# Mutating a nanobody against pyridoxamine 5'-phosphate oxidase

A surface that mixes exposed hydrophobic side chains with lysines poses a chemical problem: a binder must shield the former from water without burying the latter unpaired. The site considered here, on pyridoxamine 5'-phosphate oxidase from Nitrososphaeria, is such a surface. All structures and binding effects below come from computational prediction, and none from laboratory measurement.

Target sequence (possibly one domain of the enzyme): MNVENFPFENASYINLETYRKNKQGVRTPVWFVSKNDNIYVVTRENTGKVKRIRNNNEVKIAKCDFRGKVKGPWITARAHIIEQESKEILELRNKKYGFKAKLANLFTLTKGNYVVIAIQI

Starting nanobody: QVQLQESGGGLVQPGGSLRLSCAASGRTSSRTVMGWFRQAPGKGREFVASIPVSSPRTDYTDSVKGRFTISRDNAKNTMYLQMNNLKPEDTATYYCARFDFGPGPDPPLYQEHWGQGTQVTVSS

Residues are numbered sequentially along each chain, not by an antibody scheme. Each step mutates the best design so far and is compared with it. Initially, the binder's CDR1, CDR2 and CDR3 loops and one framework residue meet a helical stretch of the target from Phe99 to Phe107, while CDR3 also reaches neighbouring strands and loops.

## Step 1: Arg57 to Gly, Pro105 to Asn, Pro107 to Ala

The binder's Arg57, in CDR2, lies against target Leu106. In CDR3, Pro105 grazes target Thr28, Pro29 and Thr108, and Pro107 rests on target Trp31. These mutations leave predicted binding about as it is. Asn105 meets target Arg44, while Gly57 and Ala107 have no lasting partners, so gains and losses may cancel. The starting design stays.

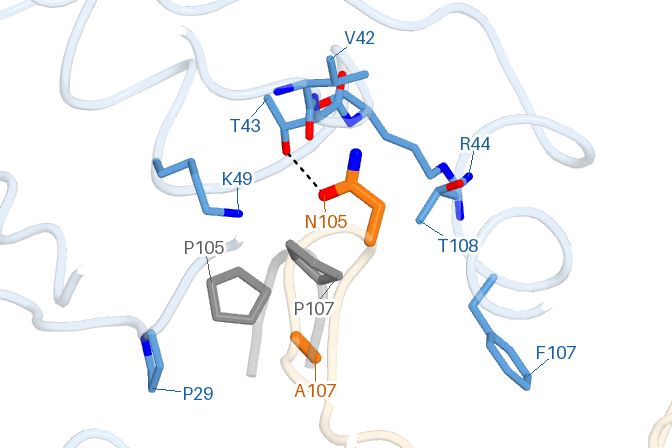
Pro105 to Asn and Pro107 to Ala near target Arg44 and Thr108, with the old binder laid onto the new pose; old side chains are gray, new ones orange and target residues blue. These views use one predicted model apiece and draw its polar contacts as dashes; a bond that most other predictions lack is treated as absent in the text.

## Step 2: Asp106 to Thr

Asp106 in CDR3 hydrogen-bonds to target Thr43 and the backbone of Arg44, and touches Thr108. The predicted verdict is reduced binding. The variant cannot be placed reliably, but neutral threonine plausibly fails to replace a carboxylate among these hydrogen-bond donors. Asp106 is retained.

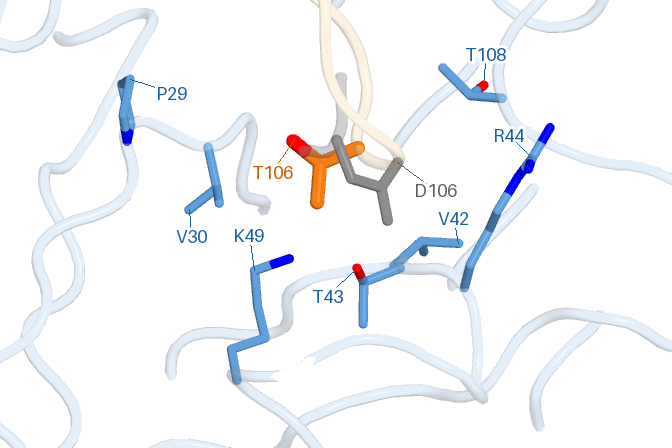
Asp106 to Thr, with target Thr43, Arg44 and Lys49.

## Step 3: Arg57 to Tyr, Pro108 to Glu, Tyr110 to Asp

Binder Arg57 contacts target Leu106, Pro108 brushes target Thr108, and Tyr110 lies along target Lys100 and hydrogen-bonds to it. Carrying these mutations, the binder is predicted to be impaired. No dependable structure results. Placing new acids near hydrophobic target residues may be costly, though the mutations cannot be separated. All are dropped.

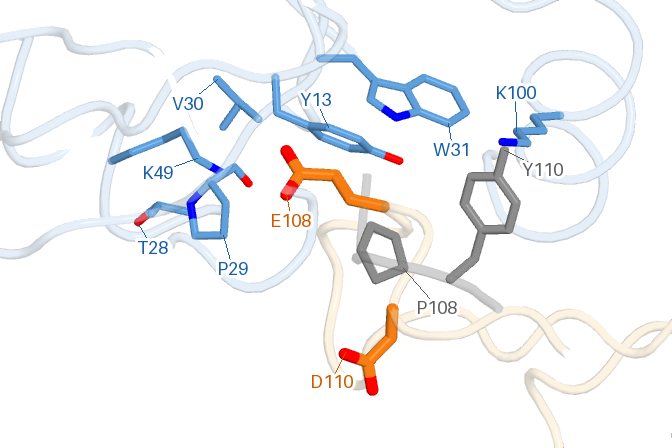
Pro108 to Glu and Tyr110 to Asp, with target Pro29, Trp31 and Lys100.

## Step 4: Pro108 to Leu, Gln111 to Phe

Both CDR3 residues are marginal contacts, Pro108 with target Thr108 and Gln111 with target Arg67. Swap in the pair and the nanobody ends up a stronger binder in prediction. The pose shifts, and Leu108 settles among target Tyr13, Pro29, Val30, Trp31 and Phe66. The backbone of binder Leu109 gains a hydrogen bond to target Tyr13, although binder Pro107 leaves Trp31. Phe111 finds no consistent partner, so covering the hydrophobic patch is the likely benefit, though leucine is not tested alone. Both mutations are carried forward.

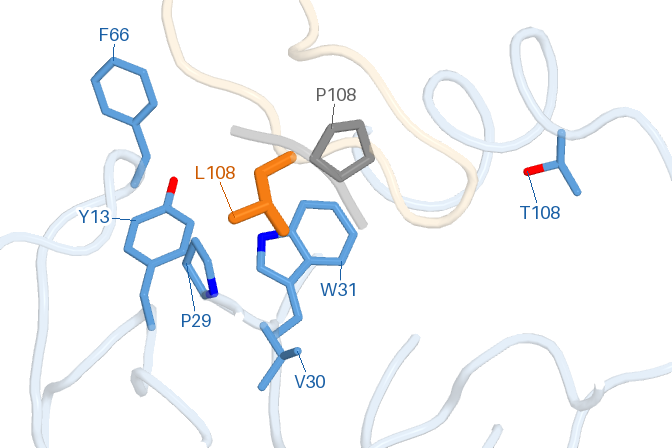
Pro108 to Leu, with target Tyr13, Pro29, Val30, Trp31 and Phe66.

## Step 5: Pro107 to Arg, Leu108 to Ile, Tyr110 to Trp

Binder Pro107 now touches target Ala104, Leu108 occupies the hydrophobic patch, and Tyr110 leans on target Phe66. Predicted affinity for this variant goes down. Arg107 reaches target Phe107 and Thr108, and Trp110 keeps Phe66, but Ile108 loses it. The salt bridge from binder Asp59 to target Lys102 also disappears. Altered loop shape may be responsible, and the variant is discarded.

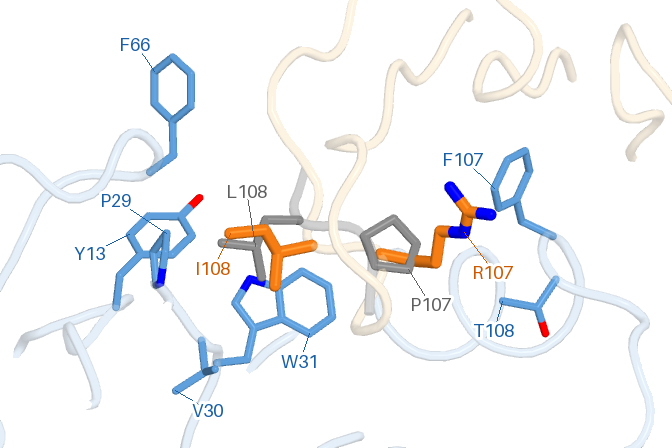
Leu108 to Ile and Pro107 to Arg, with target Trp31, Phe66 and Phe107.

## Step 6: Ser30 to Phe

Ser30 in CDR1 only skims target Phe107. Judged against the best design so far, the variant's modelled hold is looser. Phe30 makes equally little contact, so the contacts do not explain the loss. Serine stays.

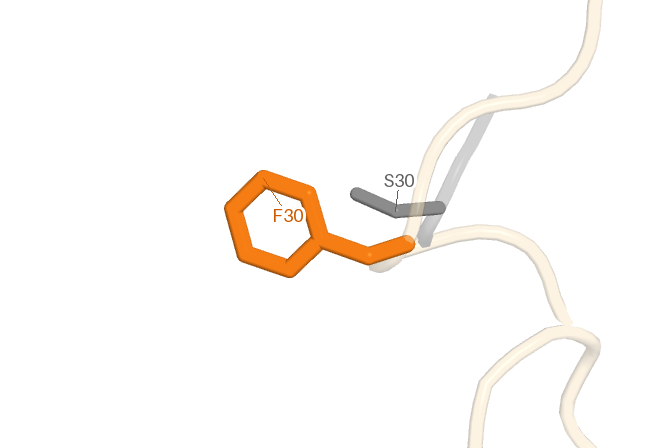
Ser30 to Phe, with no target residue close enough to be drawn.

## Step 7: Phe99 to Tyr, Phe101 to His

In CDR3, the binder's Phe99 meets the target's own Phe99 and Leu103, while Phe101 covers target Leu103, Ala104 and Phe107. The predicted effect is to weaken binding greatly. The pose is uncertain, but both mutations bring polar atoms to a hydrophobic helix face, where they may lose water without finding partners. Neither is kept.

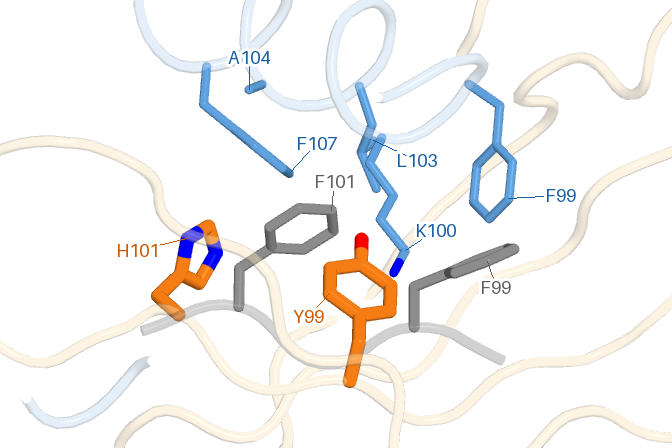
Binder Phe99 to Tyr and Phe101 to His, with target Phe99, Leu103 and Phe107.

## Step 8: Pro105 to Asp, Leu108 to Gly, Phe111 to Glu

Binder Pro105 touches target Thr47, Leu108 fills the patch around target Trp31, and Phe111 has no regular contact. The computed verdict is sharply reduced binding. No trustworthy pose emerges. Glycine would leave the patch uncovered and loosen the loop, a plausible cause, although the acids are not assessed separately. The set is rejected.

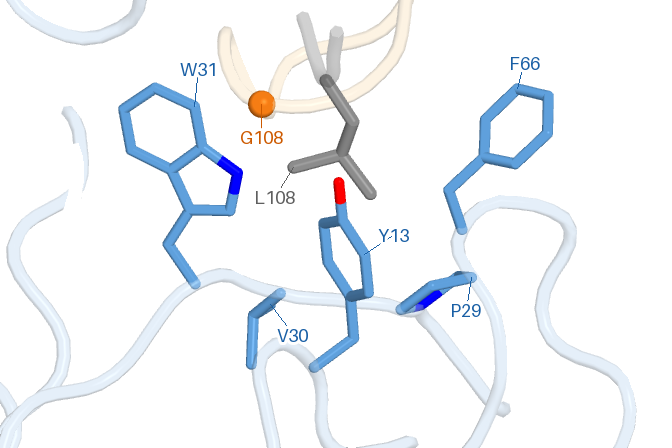
Leu108 to Gly, with target Tyr13, Trp31 and Phe66.

## Step 9: Pro52 to Leu, Ser55 to Arg

In CDR2, Pro52 brushes target Leu106 and Ser55 has no settled partner. Carrying both mutations, the binder is essentially unchanged in predicted binding. Leu52 lies against target Leu106 and Phe107, Arg55 grazes them, and binder Arg57 hydrogen-bonds to the Leu106 backbone. Extra contact at this edge apparently adds little, and the step 4 design remains.

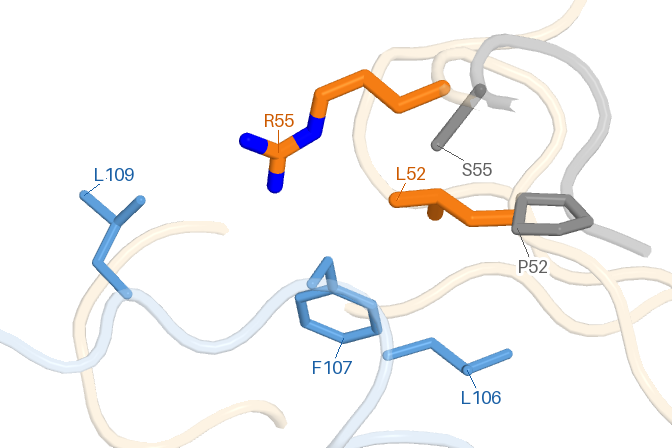
Pro52 to Leu and Ser55 to Arg, with target Leu106 and Phe107.

## Step 10: Pro107 to Gln

Binder Pro107 sits against target Ala104. Swap in glutamine and the nanobody is expected to be a weaker binder. Its placement is unresolved. Since alanine was tolerated among the mutations of step 1 and arginine accompanied a loss, a long polar side chain may be more of a problem than losing the ring. Proline stays.

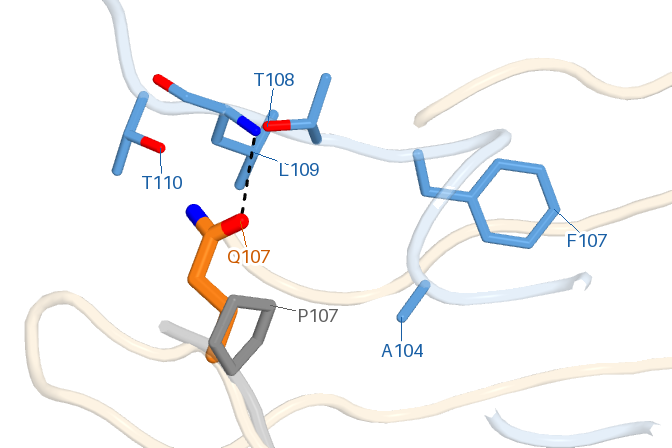
Pro107 to Gln, with target Ala104, Phe107 and Thr108.

## Step 11: Phe101 to Tyr, Tyr110 to Ile

Binder Phe101 covers target Leu103, Ala104 and Phe107, and Tyr110 adjoins target Phe66. Predicted affinity stays about the same. Tyr101 preserves the ring's contacts and hydrogen-bonds to the backbone of target Lys100, while Ile110 still meets Phe66. The new bond may merely repay the cost of taking a hydroxyl out of water. Neither mutation is adopted.

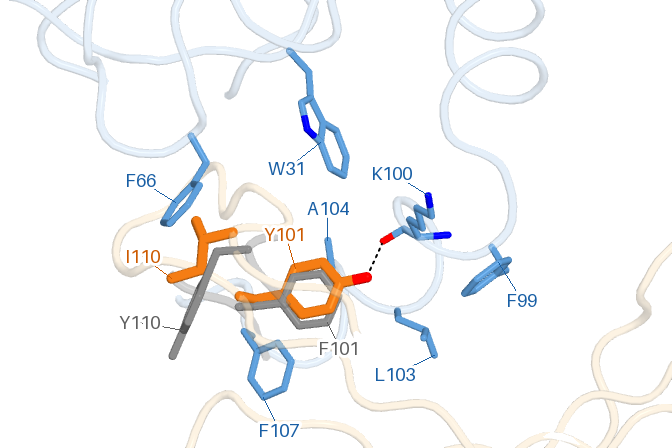
Phe101 to Tyr and Tyr110 to Ile, with target Phe66, Lys100 and Leu103.

## Step 12: Ser50 to Gly, Asp106 to Ile, Leu108 to Phe

Ser50 in CDR2 grazes target Leu103. Binder Asp106 bonds to target Thr43 and the Arg44 backbone and pairs with Lys49, while Leu108 holds the hydrophobic patch. Against the best design so far, the computed hold is neither firmer nor looser. The pose shifts: Ile106 takes over the patch, Phe108 retains only target Phe66, and Gly50 skims target Leu106. Keeping the patch covered by an aliphatic side chain may compensate for the lost polar bonds. The variant is set aside.

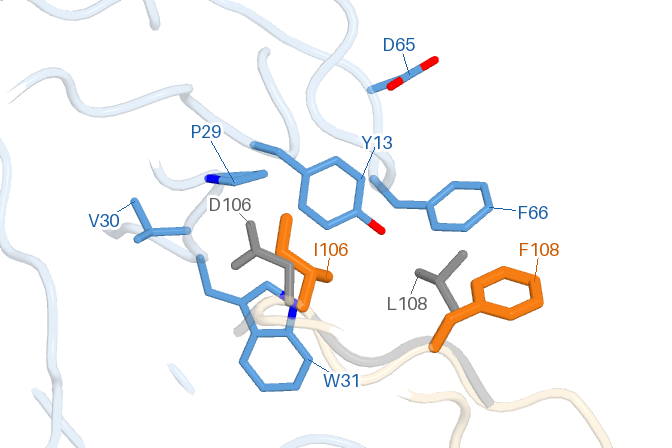
Asp106 to Ile and Leu108 to Phe near target Trp31 and Phe66, with the old binder laid onto the new pose.

## Step 13: Arg31 to Ser, Thr32 to Val, Ser50 to Gln

In CDR1, Arg31 lies against target Phe107 and Thr32 brushes it; binder Ser50 just reaches target Leu103. Together these mutations weaken predicted binding severely. Without a reliable structure, lost cover on Phe107 and crowding by glutamine both remain possible explanations. None is kept.

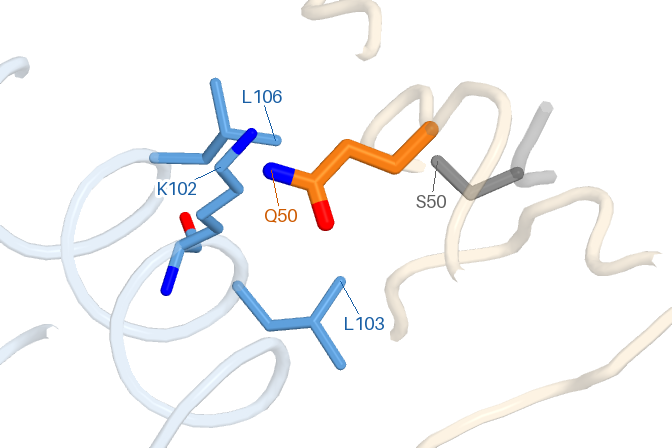
Ser50 to Gln, with target Lys102, Leu103 and Leu106.

## Step 14: Ser30 to Ile, Asp106 to Trp, Leu108 to Ile

Binder Ser30 skims target Phe107, Asp106 engages target Thr43, Arg44 and Lys49, and Leu108 fills the hydrophobic patch. The predicted verdict is greatly reduced binding. The complex is poorly defined. Tryptophan removes the carboxylate and may be too bulky to relocate as Ile106 did, though the other mutations could contribute. The step 4 design stands.

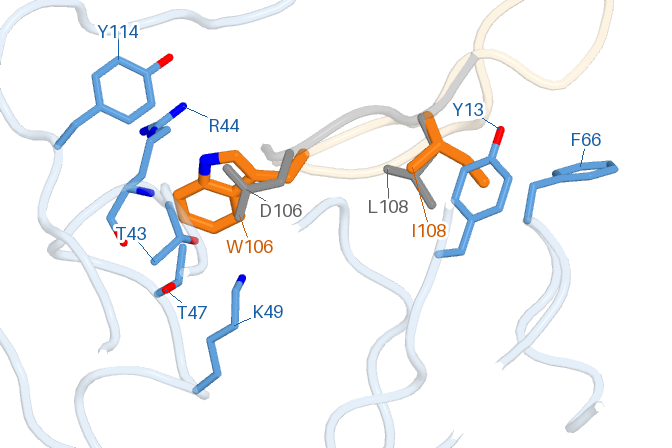
Asp106 to Trp and Leu108 to Ile near target Thr43, Lys49 and Phe66, with the variant laid onto the earlier design's pose.

## Step 15: Arg57 to Tyr, Gly102 to Thr, Tyr110 to His

Binder Arg57 now only grazes target Leu106, Gly102 in CDR3 has no stable contact, and Tyr110 rests on target Phe66. Carrying these mutations, the binder is improved in predicted binding. Tyr57 has no firm partner, Thr102 brushes Phe66, His110 maintains contact with it, and binder Pro107 gains target Thr108. These small changes do not clearly explain the gain, though replacing glycine might stiffen CDR3. All three are carried forward.

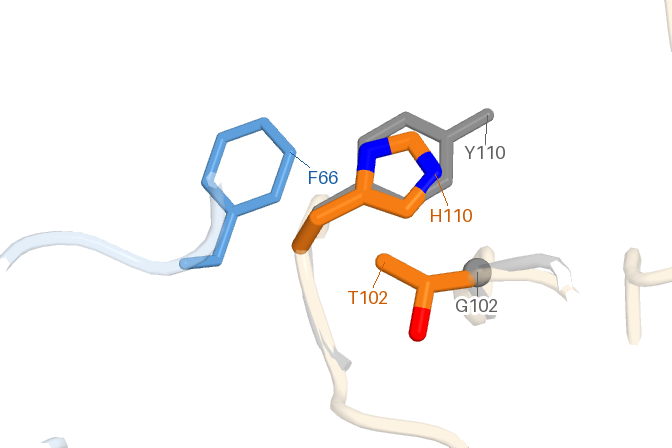
Tyr110 to His and Gly102 to Thr, with target Phe66.

## Step 16: Ser50 to Gly, Pro52 to Tyr

Binder Ser50 and Pro52 lightly touch target Leu103 and Leu106, respectively. Swap in this pair and the modelled result is a weaker binder. Tyr52 lies against target Leu106 and Phe107, and Gly50 has no persistent contact. As in step 9, enlarging residue 52 adds contact without evident benefit; the loss itself is unexplained. The step 15 design remains.

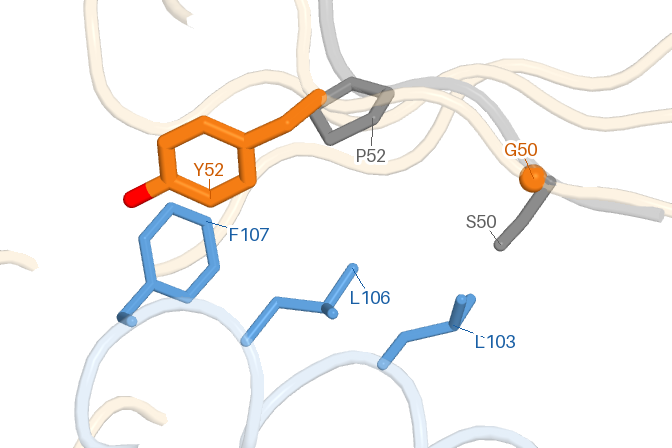
Pro52 to Tyr and Ser50 to Gly, with target Leu103, Leu106 and Phe107.

## Step 17: Pro105 to Asp

Binder Pro105 rests against Thr47 in a target loop. Predicted affinity for the variant goes up substantially. Asp105 keeps that contact and forms a salt bridge with target Lys111. Binder Asp106 gives up its bond to the Arg44 backbone but meets target Thr28 and Val30, and binder Tyr57 reaches target Leu109.

The new charge pair probably drives the gain, consistent with the absence of improvement when neutral asparagine was tried in step 1. Asp105 was also present in step 8, which suggests that the accompanying mutations masked its value there. It is carried forward.

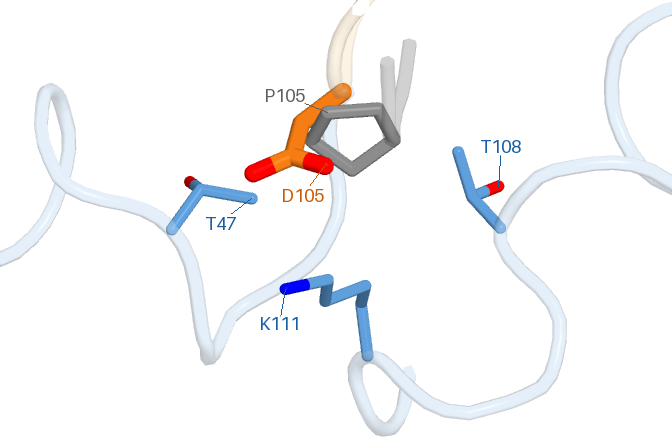
Pro105 to Asp, with target Thr47, Thr108 and Lys111.

## Step 18: Asp106 to Glu, Leu108 to Phe

Binder Asp106 touches target Thr28 and Val30, hydrogen-bonds to Thr43 and pairs with Lys49; Leu108 spans the hydrophobic patch. Judged against the best design so far, the variant's predicted hold is much looser. Glu106 keeps Lys49 and touches Thr47 but loses Thr43, while Phe108 reaches only target Pro29 and Phe66. Unlike in step 12, no isoleucine takes over the patch. Preserving charge and hydrophobicity is apparently insufficient when the shapes change, and both mutations are rejected.

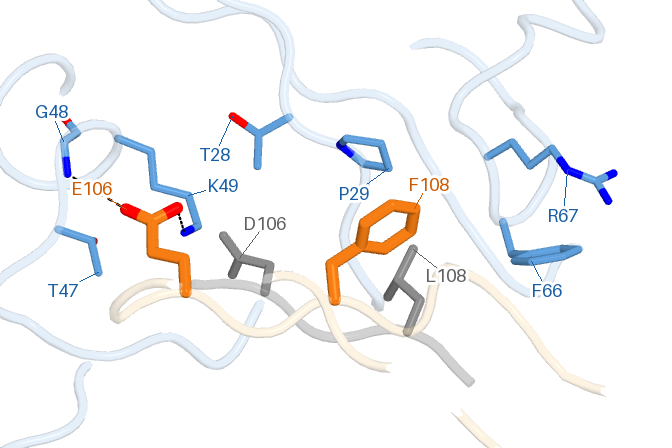
Asp106 to Glu and Leu108 to Phe, with target Pro29, Thr47, Lys49 and Phe66.

## The resulting design

The best design overall comes from step 17. It carries Arg57 to Tyr, Gly102 to Thr, Pro105 to Asp, Pro108 to Leu, Tyr110 to His and Gln111 to Phe. It is predicted to bind far better than the start, with a confidently modelled interface.

Final nanobody: QVQLQESGGGLVQPGGSLRLSCAASGRTSSRTVMGWFRQAPGKGREFVASIPVSSPYTDYTDSVKGRFTISRDNAKNTMYLQMNNLKPEDTATYYCARFDFTPGDDPLLHFEHWGQGTQVTVSS

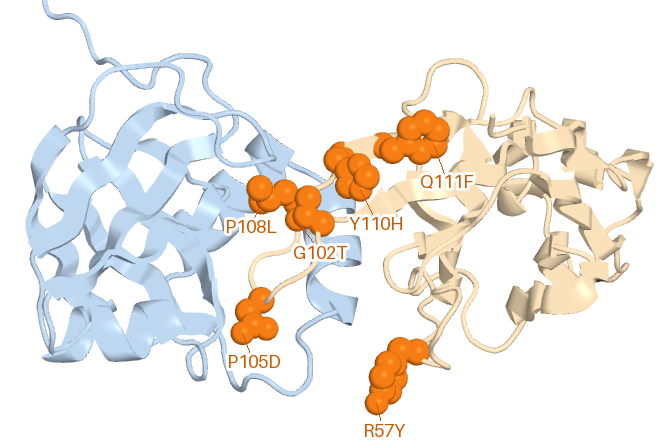
The final complex, with the target pale blue, the binder pale orange and side chains that differ from the start as orange spheres.

## What this target wants from a binder

The predictions favor hydrophobic cover in two places. The target's helix face of Phe99, Leu103, Ala104 and Phe107 suits aromatic rings at binder positions 99 and 101, supported by binder Arg31, Val33 and Phe37. The patch formed by target Tyr13, Pro29, Val30, Trp31 and Phe66 suits an aliphatic side chain, best supplied here by leucine at binder position 108.

Around these areas, the predictions favor acids facing lysines. Binder Asp105 with target Lys111 is the clearest single gain. Binder Asp106 pairs with target Lys49 and bonds to Thr43, while binder Asp59 and Glu112 meet target Lys102 and Lys100. Binder position 110 is more permissive, with tyrosine, isoleucine or histidine against target Phe66.

The predictions disfavor leaving the hydrophobic patch uncovered, making both helix-facing rings more polar, replacing Asp106 without compensation, and placing long polar side chains at binder position 107. Added bulk at binder positions 30 and 52 brings no predicted benefit.